Reshaping a nanobody against an eel chemokine-like protein

The target is a chemokine interleukin-8-like domain-containing protein from Anguilliformes: MHNIWKCTMLVILLACGITAQLSKLRRPNKGTISCCQSVSKMPITYGVTGYKQQKANGRCVDAIIFYTEKGEVCSHPEAHWVKKKMNEVPMIP

The starting binder is a nanobody, numbered sequentially along its chain: QVQLVESGGALVQPGGSLRLSCAASGFSISRALMRWYRQAPGKEREWVAGMLGSSGRASYEDSVKGRFTISRDDARNTVYLQMNSLKPEDTAVYYCNVIFGQIYWGQGTQVTVSS

Computed backbone of the complex, before any changes:
């Protein structure tokens, strides 16, 4: 009986850990950000004037940050349109 | 060298109006993306309005649409933010921002809306 209880507790702890990691999903920020903690693959359909590349570090994820007329947008580096857009606007140091 | 100097921040009553100015030097605002941001105490800085220099197109954050108007005077190289129907929620330090080769910020001007 003790071994069954221990196995049940271990499974519950693993499930709680997985759920906690999934709940860390980030929404895009509308304002100035210290770093992107989540990214989107949604294309930007309005004016873009530059970009910055962000490497994952701590809470920050790999991202391309586009500087737009509506603020900063956190974009997924692997999105098809992102690489094309990076060729159309300058990188901001 | 690029400089941005904001002015016009003040204490006003709810429902009042205020015009902020951002005097730019070292570049032409007609060739840049000029933006207004604000930062309320304990909050992150947020985008308020922007003007794309090439087209003059203005964009606004939803909560200020119809109350705030961004404009510019190319001869004075100055961007304005006309703020009407001010609410206590508009209380913040307002920053001018430009992207021209790199990102530049002004020092900010304080707007306080209180009875």
């Amino acid at each position: 009986m003790h071994n069954i209880w221990k196995c049940t507790m271990l499974v519950i702890l693993l499930a709680c850990g997985i759920t906690a990691q999934l709940s860390k999903l980030r929404r895009p920020n509308k304002g100035t950000i210290s770093c992107c903690q989540s990214v989107s693959k949604m294309p930007i359909t309005y004016g873009v004037t530059g970009y910055k590349q962000q490497k994952a570090n701590g809470r920050c994820v790999d991202a391309i940050i586009f500087y737009t007329e509506k603020g900063e947008v956190c974009s997924h580096p692997e999105a098809h349109w992102v690489k094309k857009k990076m060729n159309e606007v300058p990188m901001i140091p | 060298q690029v400089q941005l100097v904001e002015s016009g921040g003040a204490l006003v009553q709810p429902g009042g109006s205020l015009r902020l100015s951002c005097a730019a030097s070292g570049f032409s605002i007609s060739r840049a993306l000029m933006r207004w941001y604000r930062q309320a105490p304990g909050k992150e800085r947020e985008w308020v309005a922007g003007m794309l220099g090439s087209s003059g197109r203005a964009s606004y954050e939803d909560s200020v649409k119809g109350r705030f108007t961004i404009s510019r005077d190319d001869a004075r190289n100055t961007v304005y933010l006309q703020m009407n129907s001010l609410k206590p929620e508009d209380t913040a330090v307002y920053y001018c921002n430009v992207i021209f080769g790199q990102i530049y910020w002004g020092q900010g001007t304080q707007v306080t809306v209180s009875s």

All structures and outcomes here come from a model's predictions, not from experiments.

What happens when the starting nanobody, the first template, takes R35S in CDR1, S59R in CDR2 and I103D in CDR3? The model cannot place this template reliably on the target, so the old residues have no assignable contacts.

Result: The variant is inferior by the score, and the template stays. Its placement is also uncertain, so no contact explains the decline.

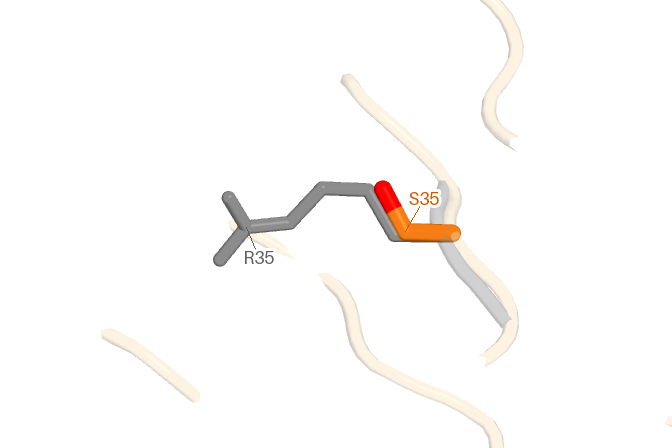
R35S, with the old binder laid onto the new pose and no target residue near enough to draw; close-ups show old side chains in gray, new ones in orange and target residues in blue. Dashes in these pictures mark polar contacts in a single prediction; some don't hold up in repeat predictions, and the text doesn't count them.

What about R35W in CDR1, L52G in CDR2 and G101L in CDR3, on the same unplaced template?

Result: The score is about level and the swaps are not kept, although the nanobody now has a definite position. W35 rests against target Y67, G71 and E72 and hydrogen-bonds to the backbone of T68. G52 grazes target E69, and L101 skims target I92 and P93.

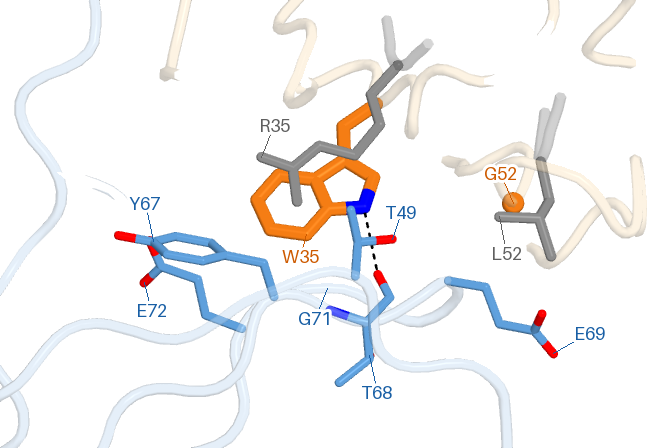
R35W and L52G, with target Y67, T68, E69, G71 and E72.

How does I99L fare alone? This swap moves the branch point of a hydrophobic CDR3 side chain whose partners are undefined.

Result: The variant is less likely to bind, by the model, and I99 stays. There is no dependable structure to show why.

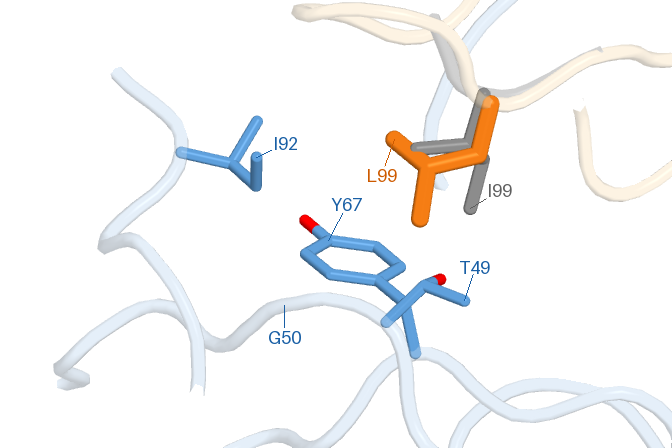
I99L near target T49, G50, Y67 and I92, with the old binder laid onto the new pose.

What does R57Y do, exchanging a positive charge in CDR2, also without known partners, for an aromatic ring?

Result: The swap is predicted to weaken binding and is dropped. The complex remains unresolved, leaving the cause open.

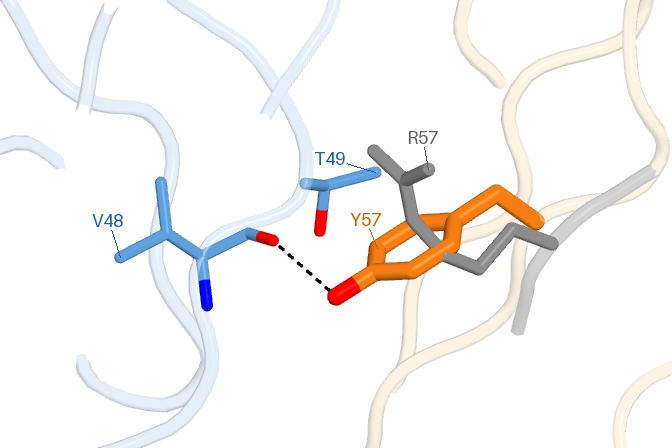
R57Y near target V48 and T49, with the old binder laid onto the new pose.

And L33M, which replaces a branched CDR1 side chain of the unplaced template with a longer, unbranched one?

Result: The modelled interface improves greatly, and this variant becomes the template. The nanobody takes up a clear position, with M33 lying against target G47, V48, T49, T68 and E69. Flexible methionine probably fits this meeting of strands and loops in a way that leucine cannot.

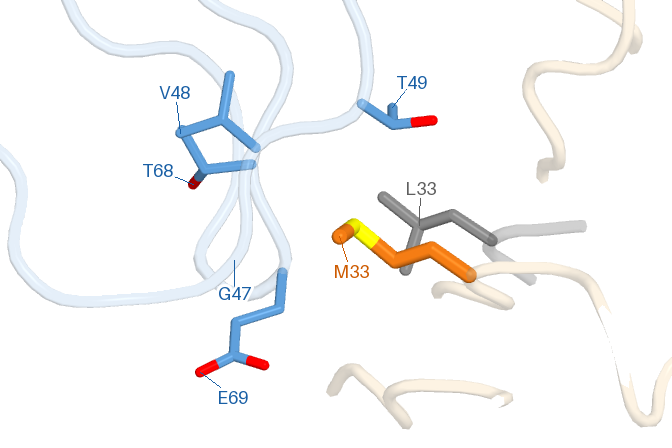
L33M among target G47, V48, T49, T68 and E69.

What follows from L52I and S59A in CDR2 with I103M in CDR3? In the template, L52 brushes target E69, S59 sits against target K70, and I103 meets target Y67 and I92.

Result: The variant is predicted to bind far more weakly and is set aside. The model no longer settles on a placement. Losing the serine hydroxyl or reshaping either hydrophobic side chain could be responsible.

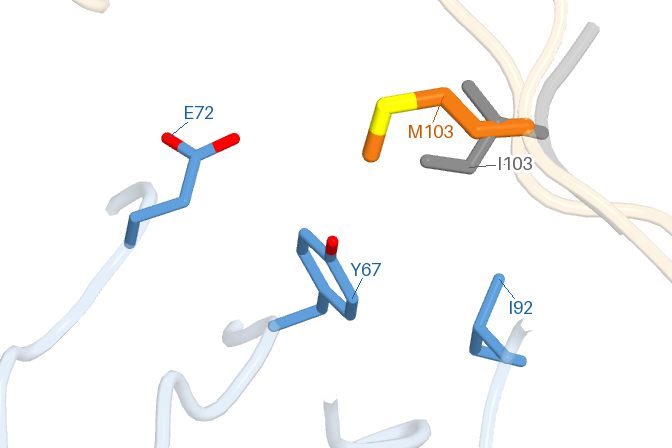
I103M beside target Y67, E72 and I92.

What if S59A comes instead with G50S in CDR2 and I99L? Binder G50 lies at the edge of target E69, S59 contacts target K70, and I99 nestles against target T49, Y67 and I92.

Result: By the score this variant is far inferior, so the template holds. No reliable complex emerges. I99L is a suspect, since it also hurt the starting design alone, but the other swaps may contribute.

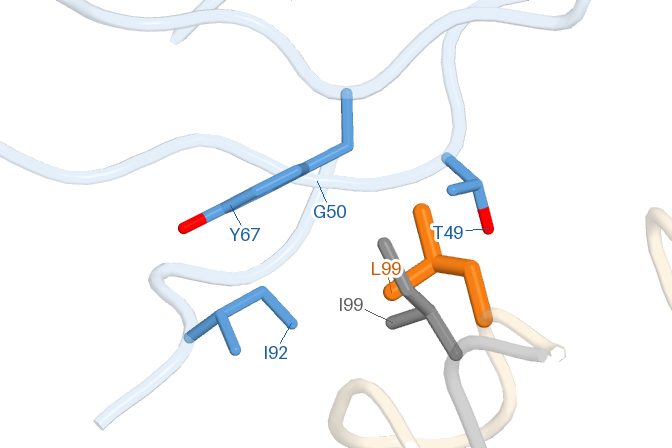
I99L near target T49, G50, Y67 and I92, with the variant laid onto the template's pose.

How do three smaller side chains, I29V, R57T and I103V, compare? I29 in CDR1 has no consistent partner on the target, R57 forms a salt bridge with target E69, and I103 leans on target Y67 and I92.

Result: Binding is much less likely, by the model, and none of the swaps is kept. The nanobody loses its defined position. Removing the charge pair with target E69 is a plausible cause, though R57T is not tested alone.

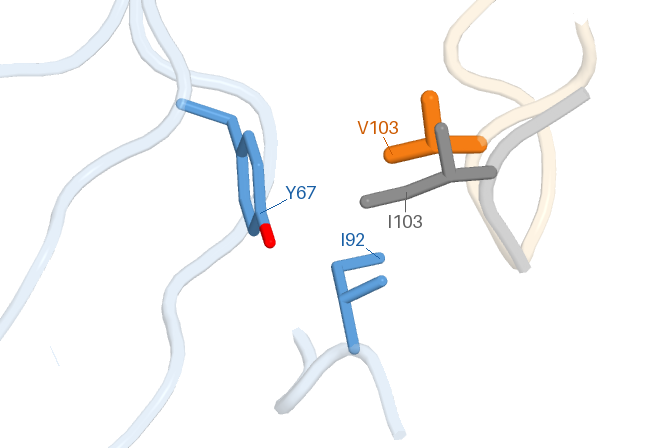
I103V beside target Y67 and I92.

What comes of R35N, G50K and I99Q? Binder R35 hydrogen-bonds to the backbone of target T68 and makes a salt bridge with E72. G50 just reaches target E69, while I99 covers target T49, Y67 and I92.

Result: The modelled interface deteriorates sharply, leaving no trustworthy pose, and the template is unchanged. Asparagine cannot preserve the salt bridge, lysine may crowd the space left by glycine, and glutamine brings a polar amide to a largely hydrophobic patch. Any of these could matter.

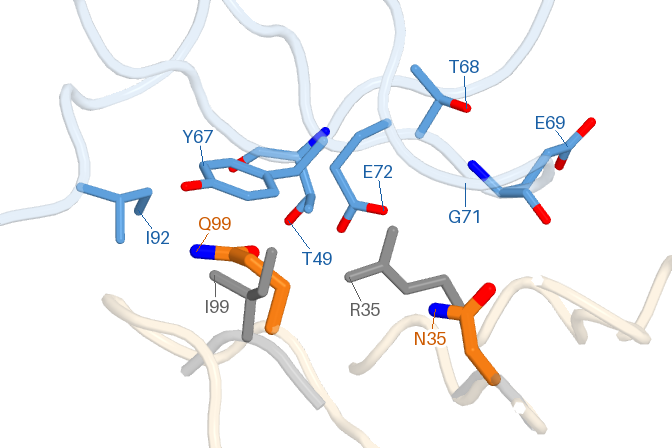
I99Q and R35N near target T49, Y67, T68, E72 and I92, with the variant laid onto the template's pose.

What is the effect of M33F, S59T and I99W? M33 spans target G47, V48, T49, T68 and E69; S59 adjoins target K70; and I99 contacts target T49, Y67 and I92.

Result: Together the swaps are predicted to weaken binding greatly, and they are discarded. The model cannot position the variant with confidence. The rigid rings may be too bulky for the spaces that methionine and isoleucine occupy.

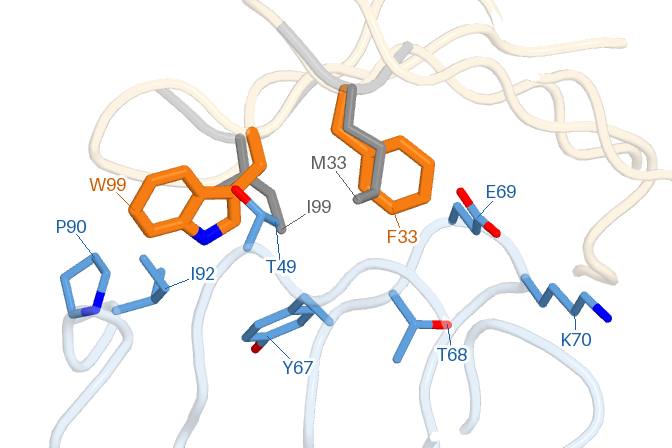
M33F and I99W near target T49, Y67, T68, E69 and I92, with the variant laid onto the template's pose.

Where do M33Y, R35S and G101F lead? M33 sits in the patch around target T49, R35 holds target T68 and E72, and G101 only skims target I92 and P93.

Result: This variant is far less likely to bind, by the model, and is not carried forward. Its placement is unclear. A ring at position 33 and the loss of arginine's reach and charge are both reasonable explanations, and added bulk at 101 cannot be excluded.

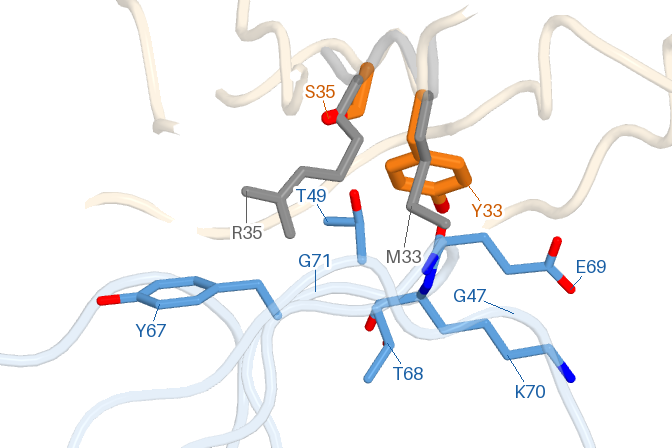
M33Y and R35S near target G47, T49, Y67, T68 and E69, with the variant laid onto the template's pose.

What about A58G in CDR2 with G101N and I103V? A58 makes no lasting target contact, G101 lightly touches target I92 and P93, and I103 rests on target Y67 and I92.

Result: The variant is superior by the score and becomes the template. G58 stays out of steady contact, N101 keeps the light touch, and V103 retains only target Y67. Elsewhere, binder S59 gains contact with target E69, while binder M33 loses target G47, binder Y37 its hydrogen bond to target E72, and binder W47 its contact with target G71. These shifts do not readily explain the gain, but they show that valine is tolerated at 103 in this combination.

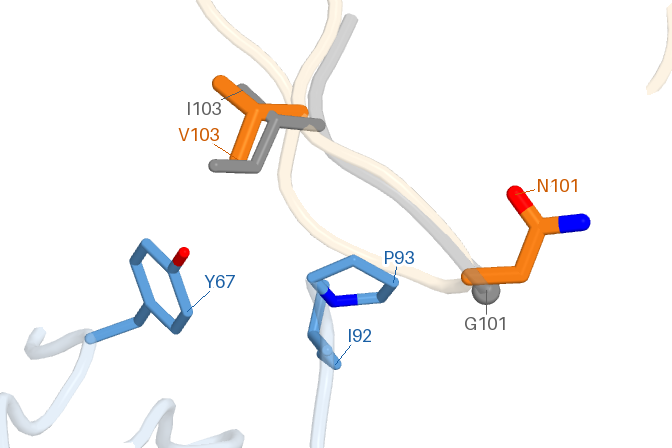
I103V and G101N with target Y67, I92 and P93.

What does I99V do alone, trimming one carbon from the side chain that meets target T49, Y67 and I92?

Result: Predicted binding is essentially unchanged, and the template keeps isoleucine. V99 still contacts target T49 and Y67 but not I92. Valine branches next to the backbone, as isoleucine does and leucine does not, which may be why it is tolerated.

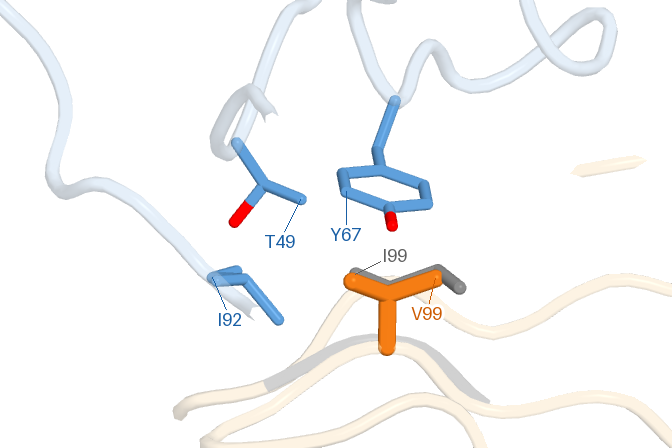
I99V beside target T49, Y67 and I92.

How does the template respond to M33H, R35H and I99F? M33 lies on target V48, T49, T68 and E69. R35 bonds with target T68 and E72 and leans on E69, and I99 meets target T49, Y67 and I92.

Result: The variant is predicted to bind much more weakly and is dropped. No firm pose remains. Rings may fit these central positions poorly, and mostly neutral histidine is unlikely to replace arginine's salt bridge.

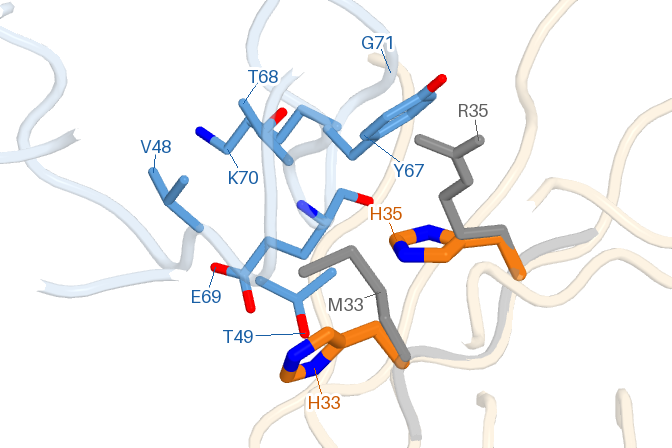
M33H and R35H near target V48, T49, Y67, T68 and E69, with the variant laid onto the template's pose.

What happens with G56D in CDR2 and F100Y and Q102R in CDR3? G56 has no regular target partner, while F100 and Q102 each graze target I92.

Result: The swaps are predicted to strengthen binding, and all three enter the template. D56 still lacks a steady partner, and Y100 and R102 only graze target I92, so the contacts do not account for the change. An effect on loop shape or charge distribution is possible.

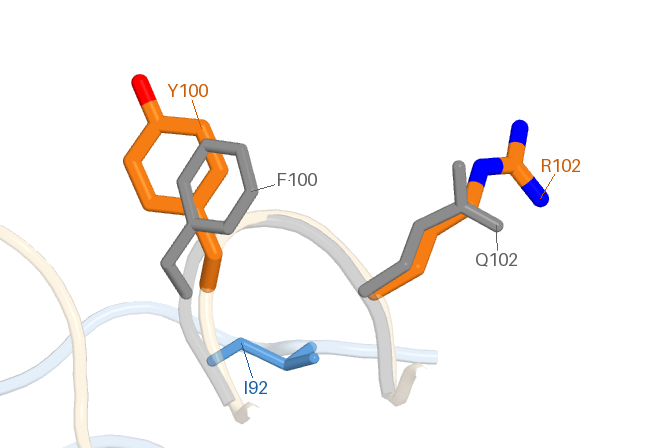
F100Y and Q102R beside target I92.

What if R31A and A32G in CDR1 accompany I99V? Neither R31 nor A32 engages the target consistently, whereas I99 sits against target T49, Y67 and I92.

Result: The score hardly moves, and the template stays. This time V99 reaches all of isoleucine's partners, and binder W47 gains packing against target K30. A31 and G32 have no steady contacts, which may explain why the smaller residues are tolerated.

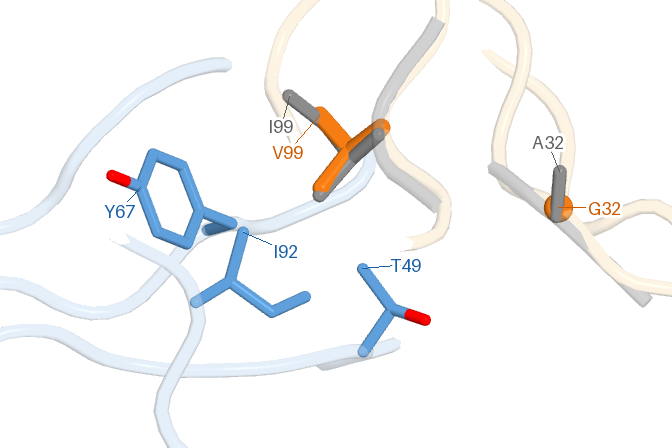
I99V and A32G, with target T49, Y67 and I92.

The best design overall carries L33M, G56D, A58G, F100Y, G101N, Q102R and I103V: QVQLVESGGALVQPGGSLRLSCAASGFSISRAMMRWYRQAPGKEREWVAGMLGSSDRGSYEDSVKGRFTISRDDARNTVYLQMNSLKPEDTAVYYCNVIYNRVYWGQGTQVTVSS

It is far superior to the starting nanobody by the score, though the model is only moderately confident of its interface.

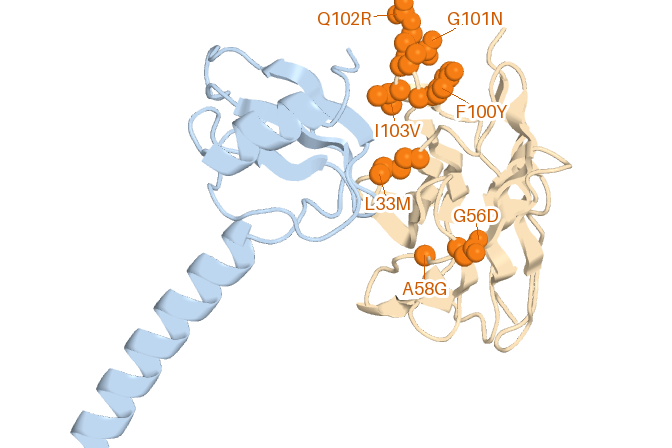
The whole final complex, with the target in pale blue, the binder in pale orange and side chains that differ from the start as orange spheres.

What, then, does this target want from a binder? The predictions favor a flexible, hydrophobic methionine at binder position 33, against target V48, T49, T68 and E69; L33M is the only swap that brings a large gain alone. At 35 they favor arginine, which reaches the backbone of target T68 and the charge of E72, although tryptophan makes the same backbone bond in one variant. At 99 they favor isoleucine or valine against target T49, Y67 and I92, with binder V103 also covering Y67.

Around this core, binder S59 hydrogen-bonds to target E69 and rests on K70, and binder L52 meets target G47. The nanobody's framework contributes too: W47 bonds to the backbones of target K30 and E69, E61 forms a salt bridge with target K30, and Y37 and W105 lie against target T32.

The predictions disfavor leucine at binder positions 33 and 99. Rings at either position, glutamine at 99, short polar residues at 35 and replacements of S59 also fare poorly, though only tested alongside other swaps, and both variants that replace R57 lose ground. The model is more accepting of change at the rim, at binder positions 56, 58 and 100 to 103, where gains come from combined swaps that leave M33, R35 and I99 in place.